# Minibinder substitutions against an Enterococcus YukD protein

The target is a type VII secretion protein of the YukD family from Enterococcus.

Target sequence: MNQETTIGISLHVDHEIIDLQIPRQVTIARLKEMLIVLLSKYQLLLPKFFDLVVLNKSIQLNEDLPLFDYPISEGDQLFVKPYLFNGDN

Starting binder: SVPRLLFRIVDAAVKRRYPDAEHIIAWKPRDPGLNPPGDIIIVIVAVVYPPDGSKEYIRMDAIVRKKTITVTKGSLDVDVDAFRRN

Modelled complex:
Amino acid sequence: MNQETTIGISLHVDHEIIDLQIPRQVTIARLKEMLIVLLSKYQLLLPKFFDLVVLNKSIQLNEDLPLFDYPISEGDQLFVKPYLFNGDN
Amino acid sequence: SVPRLLFRIVDAAVKRRYPDAEHIIAWKPRDPGLNPPGDIIIVIVAVVYPPDGSKEYIRMDAIVRKKTITVTKGSLDVDVDAFRRN
């Protein structure tokens, strides 16, 4: 229960769903960098700027904080939300 | 589902081989048009970040059939028998 350094989640990118095992001890910013590298091996290109959104949880992920600071559980779903520039109202 | 258990087995194997490194793992089924009937071929990719600042890429292919997993490509020592017990 307290020995997990990685956690399994599903990542939704565009209309694709990718199952991942991700590290909990890295910052959100580093996780995003790792996702870019990893998904390039599947020829899935992430947007240049994006947020990670956790489905059905009111969590705003701070890029400077590690994932384990957040109540994310095995099997949670994360979405890649492209960041809109200029006029994102 | 079947991929979650496979991830746990692969994750454990990566942790055994690289105990001091962060890692991230993804899996995706291959195009089913190339598979024998009833077989699901799974491609697993991991990126490992050892403390010396390098990156290591691991690829493993496996066949899932009738609740069995057979590793067909890769050097990672995974416990496939754990999968059959579930």

Nothing here is measured in the laboratory: all structures and effects on binding are a model's predictions.

## F7L+I24E+K28T

What does F7L+I24E+K28T do to the starting design?

The modelled interface deteriorates sharply, and the binder cannot be placed reliably. Originally, I24 in its first strand lies against target I22, P23, M34, L35 and L38. Burying a charge in that nonpolar patch is a likely problem, though the three substitutions are not tested separately. The start remains the current lead.

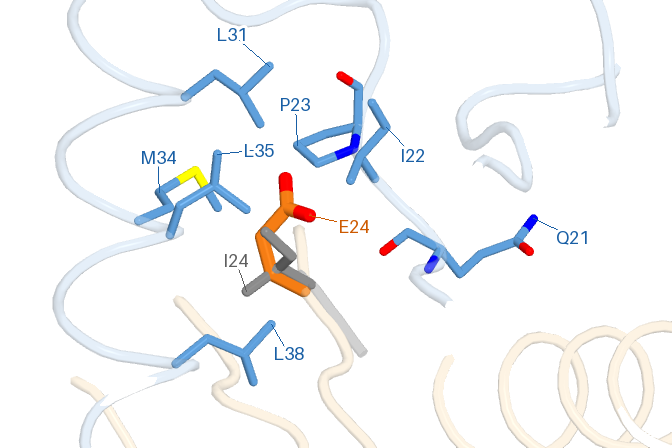
I24E laid onto the earlier pose, with the old side chain gray, the new one orange and target residues, including I22, M34 and L38, blue. Each close-up shows one of several predicted models, with close polar atoms joined by dashes; some don't hold up in repeat predictions, and the text doesn't count them.

## R4V+F7L+V47E

How does R4V+F7L+V47E fare?

It is predicted to be harmless, but brings no gain and is not kept. The binder's first helix loses the salt bridge from R4 to target E74, while L7 retains target D19 and L20 and adds Q21. On the second strand, E47 still touches target V37 and L38 and pairs with K41, so losses and gains may cancel.

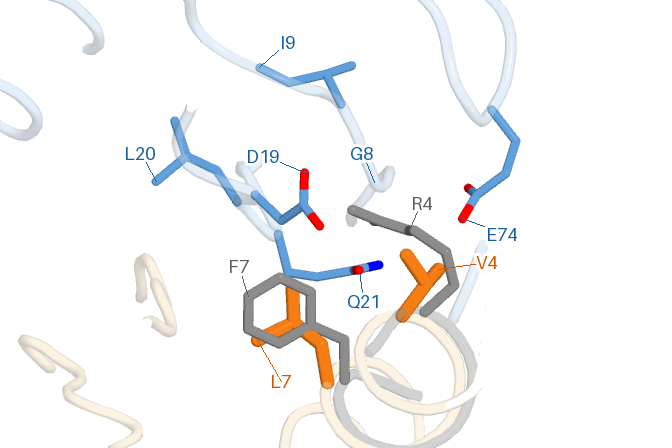
F7L and R4V with target D19, L20, Q21 and E74.

## R4N+H23V+Y57W

Does R4N+H23V+Y57W make a difference?

By the score it is about level with the current lead, which stays. Binder N4 has no lasting partner, V23 only grazes the target, and W57 keeps target K41 but loses V37. The salt bridge to target E74 has now gone twice at no net cost, suggesting it is dispensable.

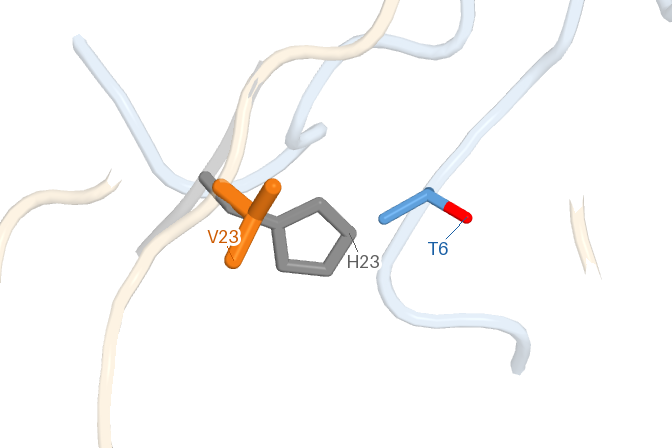
H23V beside target T6.

## E22R+K28R

What follows from E22R+K28R, both in the first strand?

The pair is predicted to be very harmful, and no dependable binding arrangement emerges. In the current lead, binder E22 rests on target V26 and binder K28 on target Y42. Either the charge reversal or arginine's bulkier tip could be responsible, but there are no new contacts to judge from.

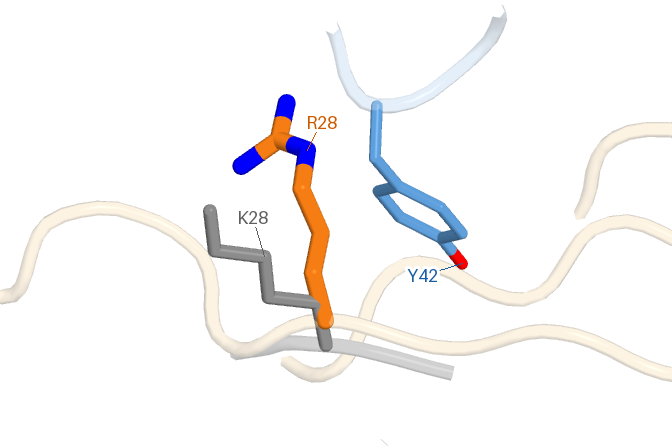
K28R laid onto the earlier pose, next to target Y42.

## F7L+V45R

What happens with F7L+V45R?

The modelled interface improves, and this variant becomes the current lead. Binder L7 covers target D19 and L20, as phenylalanine did. On the second strand, R45 gives up target L38, stays against K41 and Y42, and adds a hydrogen bond to the K41 backbone. Arginine may suit this spot because its long stem can pack while its tip donates hydrogen bonds. Binder D11 and K28 also gain packing against target T6 and I18, respectively. Neither substitution can be credited alone.

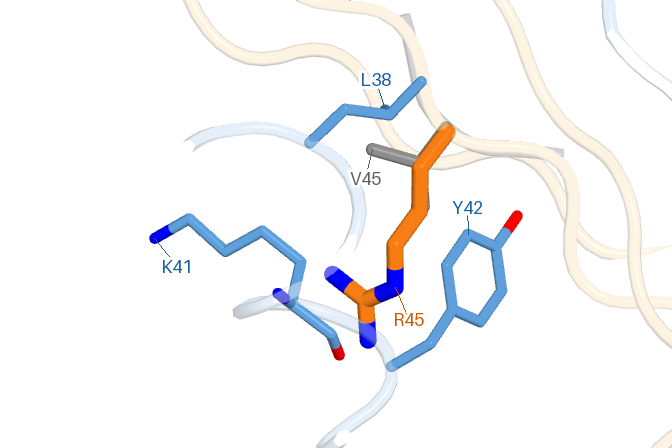
V45R with target L38, K41 and Y42.

## Y49I

How does the second strand take Y49I?

The modelled interaction gets weaker. Binder I49 keeps the tyrosine's contact with target M34 and even adds R30, while binder K28 loses target I18. A flat ring may cover this part of the target helix better than a short, branched side chain.

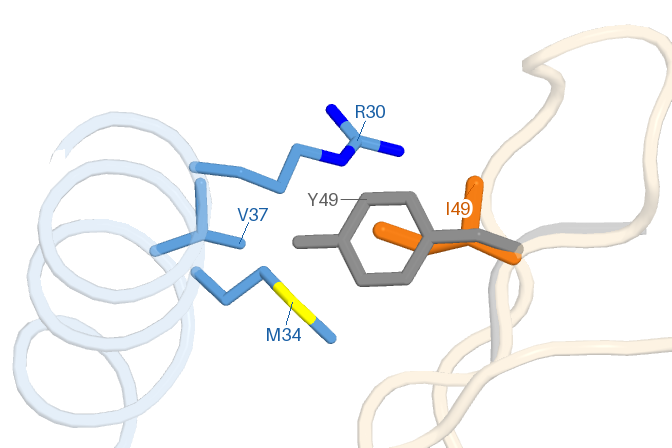
Y49I near target R30, M34 and V37.

## A26S+Y49F

Where does A26S+Y49F rank?

It is inferior by the score and is set aside. Locally, little looks amiss: binder S26 stays against target L38 and hydrogen-bonds to Y42, and binder F49 touches target V37 as well as M34. The cost may lie in the binder's helix, where L7 leaves target D19 and L20, and K15 loses its hydrogen bond to target T6.

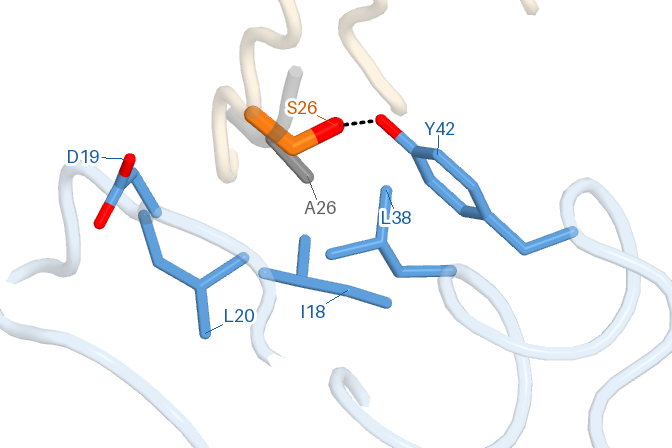
A26S with target L20, L38 and Y42.

## A26M+Y49W

What about larger side chains at the same positions, A26M+Y49W?

The modelled interface is about as good as before, so the current lead stands. Binder M26 additionally reaches target I18 and L44, and binder W49 adds target V37. Possibly offsetting this, binder K28 loses its salt bridge to target E16, and binder R59 approaches the similarly charged target K41.

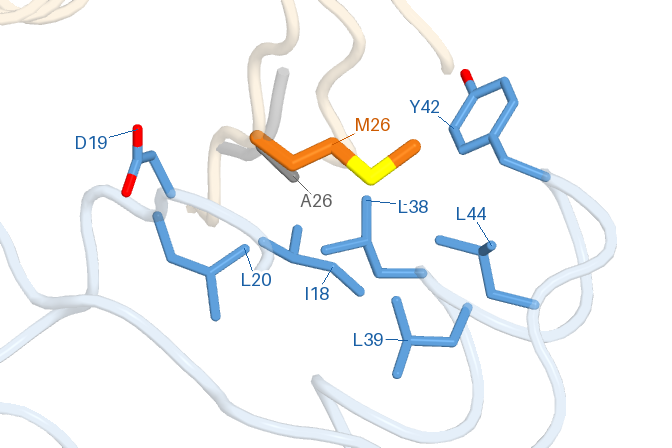
A26M among target I18, L38, Y42 and L44.

## I24S

What is the effect of I24S alone?

It is predicted to be severely harmful. The binder adopts another pose, with S24 meeting target K48, F49 and D88 instead of the patch around target M34 and L38. Serine is probably too small and polar to replace isoleucine as an anchor, and its new hydrogen bonds do not compensate.

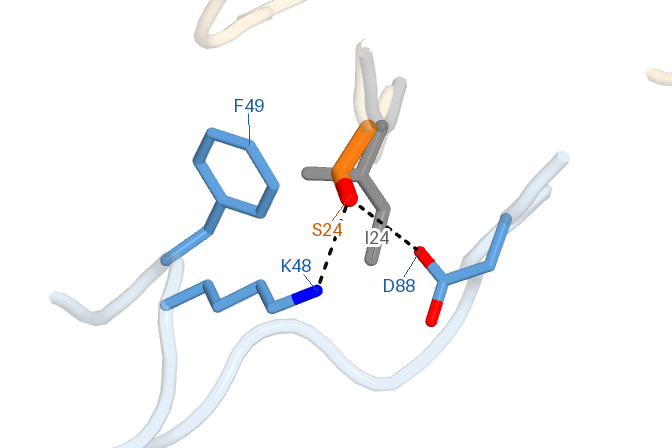
I24S with target K48, F49 and D88, the old binder laid onto the new pose.

## I24Q

And the longer side chain of I24Q?

This variant is far inferior to the current lead by the score. The binder again sits differently, with Q24 only brushing target K48. Since added length does not help, the original patch seems to need nonpolar character.

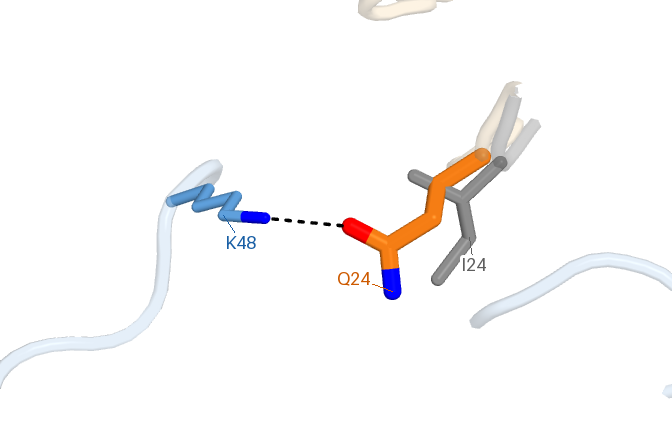
I24Q near target K48, the old binder laid onto the new pose.

## L7F+A46E

How does L7F+A46E compare with the current lead?

The modelled interface deteriorates. Binder F7 touches target Q21 as well as D19 and L20, but binder D11 loses its packing there on Q21, and binder K15 its hydrogen bond to target T6. In the second strand, A46 only skims target L38, and E46 finds no stable partner. Either substitution could carry the cost.

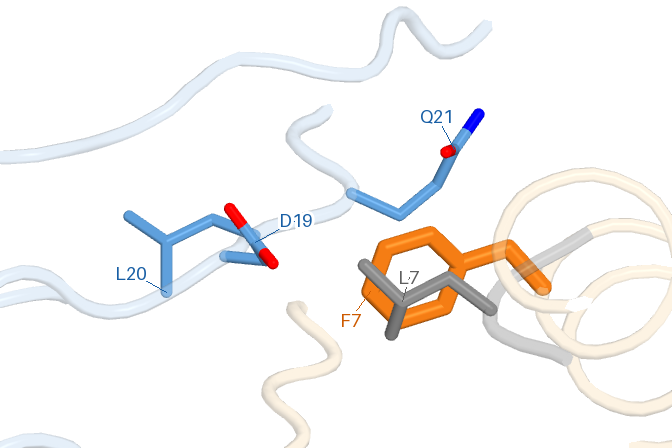
L7F against target D19, L20 and Q21.

## H23I+I24M

What comes of H23I+I24M in the first strand?

The pair is predicted to be harmless, though it is not carried forward. Binder M24 keeps all the isoleucine's partners and adds target L31, while binder I23 settles on target T6 and some packing is lost elsewhere. The contrast with serine and glutamine supports a need for hydrophobicity at position 24.

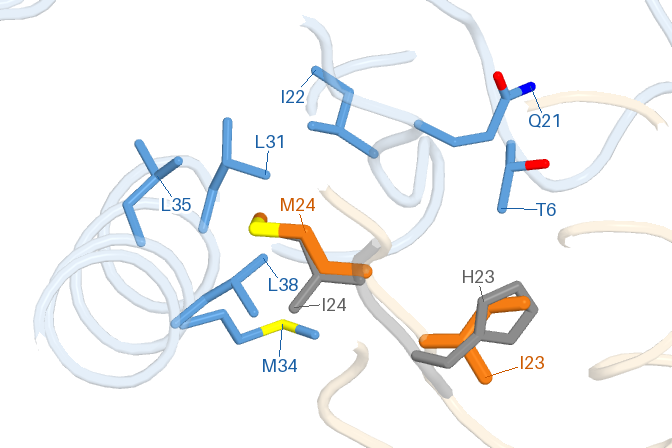
I24M and H23I with target T6, I22, L31, M34 and L38.

## V47I

Does the extra carbon of V47I matter?

The modelled interaction is essentially unchanged, and valine stays. Either binder residue lies against target V37 and L38, so valine apparently supplies enough nonpolar surface already.

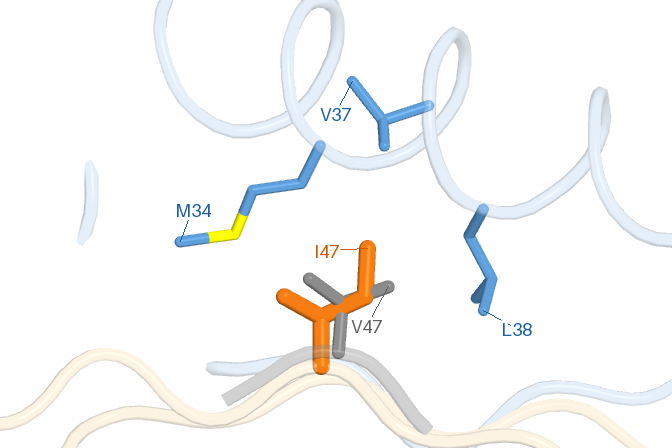
V47I beside target M34, V37 and L38.

## E22M

What does removing a charge with E22M do?

The variant roughly ties with the current lead by the score and is not adopted. Binder E22 touches target V26 and forms a salt bridge with R30; methionine keeps V26, drops the bridge and adds target Q25. The new packing may compensate, or the bridge may be worth little.

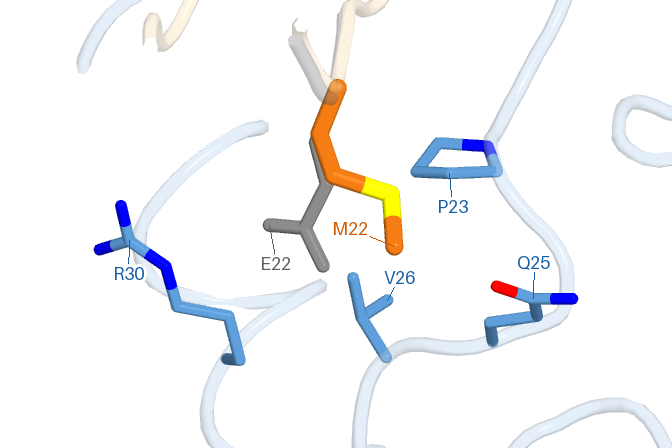
E22M with target Q25, V26 and R30.

## I25N+K28F+R45Y

How does the design respond to I25N+K28F+R45Y?

The modelled interaction gets much weaker, leaving no trustworthy placement. In the current lead, binder I25 pairs backbone to backbone with target Q21, binder K28 forms a salt bridge with target E16, and binder R45 bonds to the backbone of target K41. Asparagine favors strands less than isoleucine does, and phenylalanine cannot form a salt bridge. Both are plausible causes, but the blame cannot be divided.

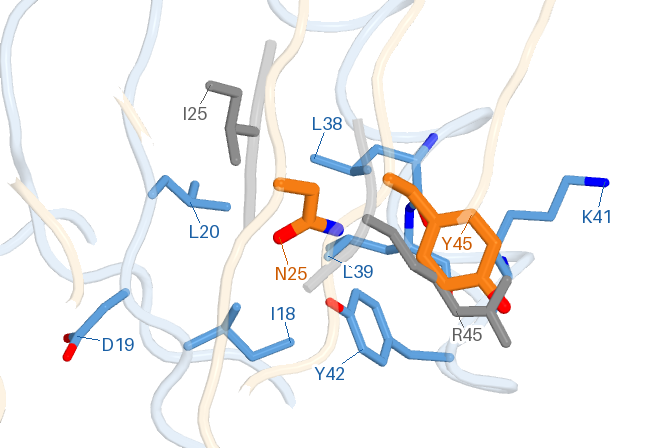
R45Y and I25N laid onto the earlier pose, with target D19, L20, K41 and Y42.

## R45D

What does the charge reversal R45D bring?

It is predicted to be harmless, and the current lead keeps arginine. Binder D45 loses target K41 but touches and hydrogen-bonds to Y42. A positive charge here therefore seems unnecessary, which cautions against attributing the earlier gain to arginine's hydrogen bond.

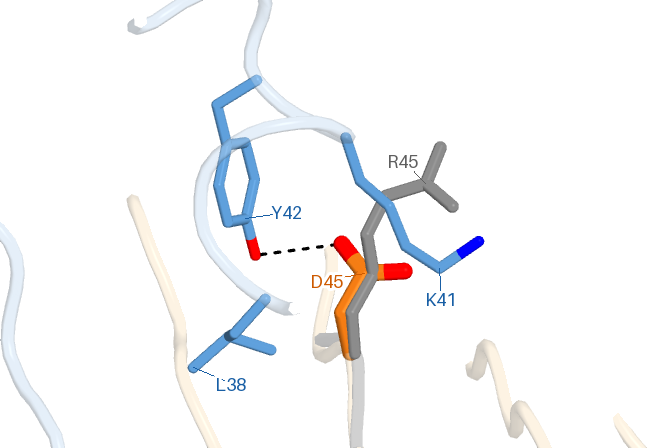
R45D with target L38, K41 and Y42.

## A26S+W27A+Y49F

How does A26S+W27A+Y49F turn out?

The modelled interaction gets stronger, and all three substitutions enter the current lead. As before, binder S26 hydrogen-bonds to target Y42 and binder F49 spans target M34 and V37. Binder A27 loses the tryptophan's side-chain contacts with target D19 but preserves the backbone pairing.

Because A26S+Y49F was inferior on the same parent, W27A makes the difference in this combination. Removing the bulky ring may let the binder's helix settle: L7 now touches target D19, L20 and Q21, whereas it lost its packing in that earlier trial.

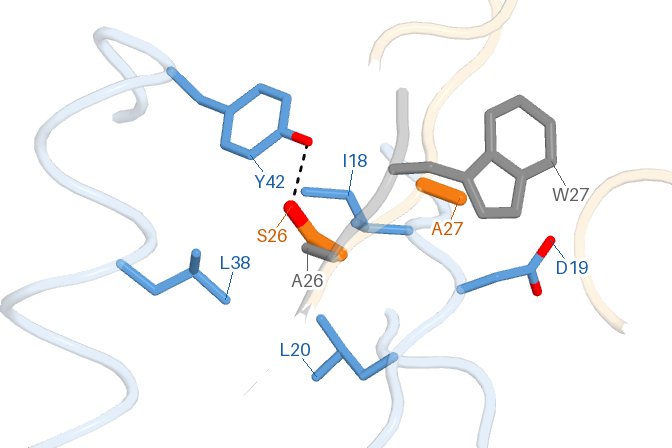
A26S and W27A with target D19, L38 and Y42.

## L7H+S26W

What is the result of L7H+S26W?

The modelled interface deteriorates greatly, and the binder shifts. Its residue 26 leaves target L38 and Y42 to pair with the backbone of Q21, while H7 loses target D19 and L20. Binder D11 and K15 shed contacts too. Tryptophan may be too large for the original site, although the more polar histidine could contribute.

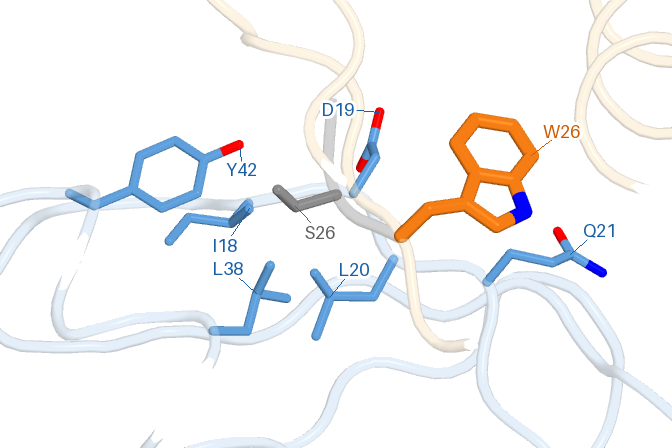
S26W with target Q21, L38 and Y42.

## I63N

Does I63N, in the third strand, change anything?

It is predicted to be helpful and joins the current lead. Neither isoleucine nor asparagine here makes lasting contact with the target. Elsewhere, binder I25 gains packing against target Q21, and binder K73 comes near target K41, a like charge. These contacts do not readily explain the gain.

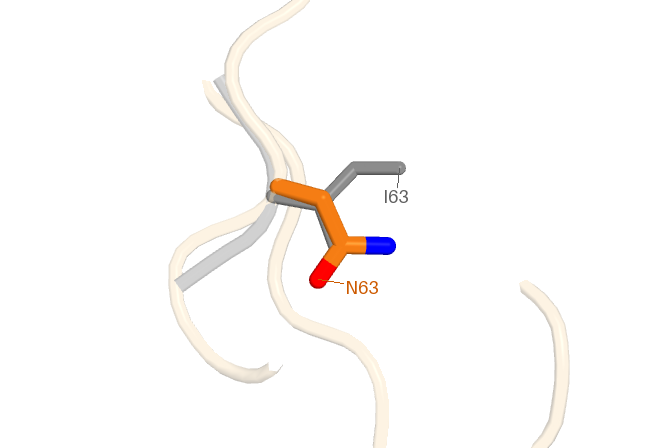
I63N, with no target residue near enough to be drawn.

## F7L+A26S+W27A+V45R+Y49F+I63N

Which design is best overall?

The one carrying these substitutions is far superior to the start by the score, and its interface is predicted with confidence.

Final sequence: SVPRLLLRIVDAAVKRRYPDAEHIISAKPRDPGLNPPGDIIIVIRAVVFPPDGSKEYIRMDANVRKKTITVTKGSLDVDVDAFRRN

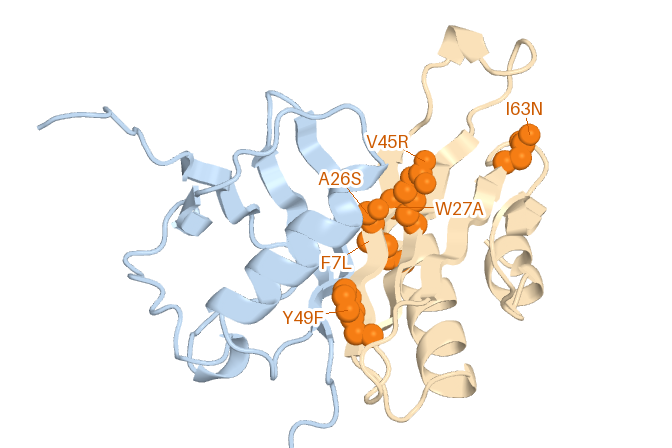
The whole final complex, with the target pale blue, the binder pale orange and side chains that differ from the start as orange spheres.

What does this target want from a binder?

The predictions favor a binder strand whose backbone at positions 25 and 27 pairs with target Q21 and D19, anchored by a hydrophobic residue 24 against target I22, M34, L35 and L38. Isoleucine serves there, and methionine appears tolerated. Alanine is favored at 27 alongside binder S26 and F49, while binder K28 reaches target E16, I18 and Y42.

On the second strand, the favored design has valine at 47, where isoleucine also serves, and an aromatic ring at 49, together covering target M34, V37 and L38. Arginine and aspartate do similarly at binder position 45, beside target Y42. The binder's helix adds nonpolar packing through L7 and hydrogen bonds through D11 and K15.

Above all, the predictions argue against a polar residue at binder position 24. They also disfavor L7H+S26W, E22R+K28R and I25N+K28F+R45Y. Every variant replacing binder K28 fares badly, but always with other substitutions present, so keeping that lysine is a precaution rather than a demonstrated requirement.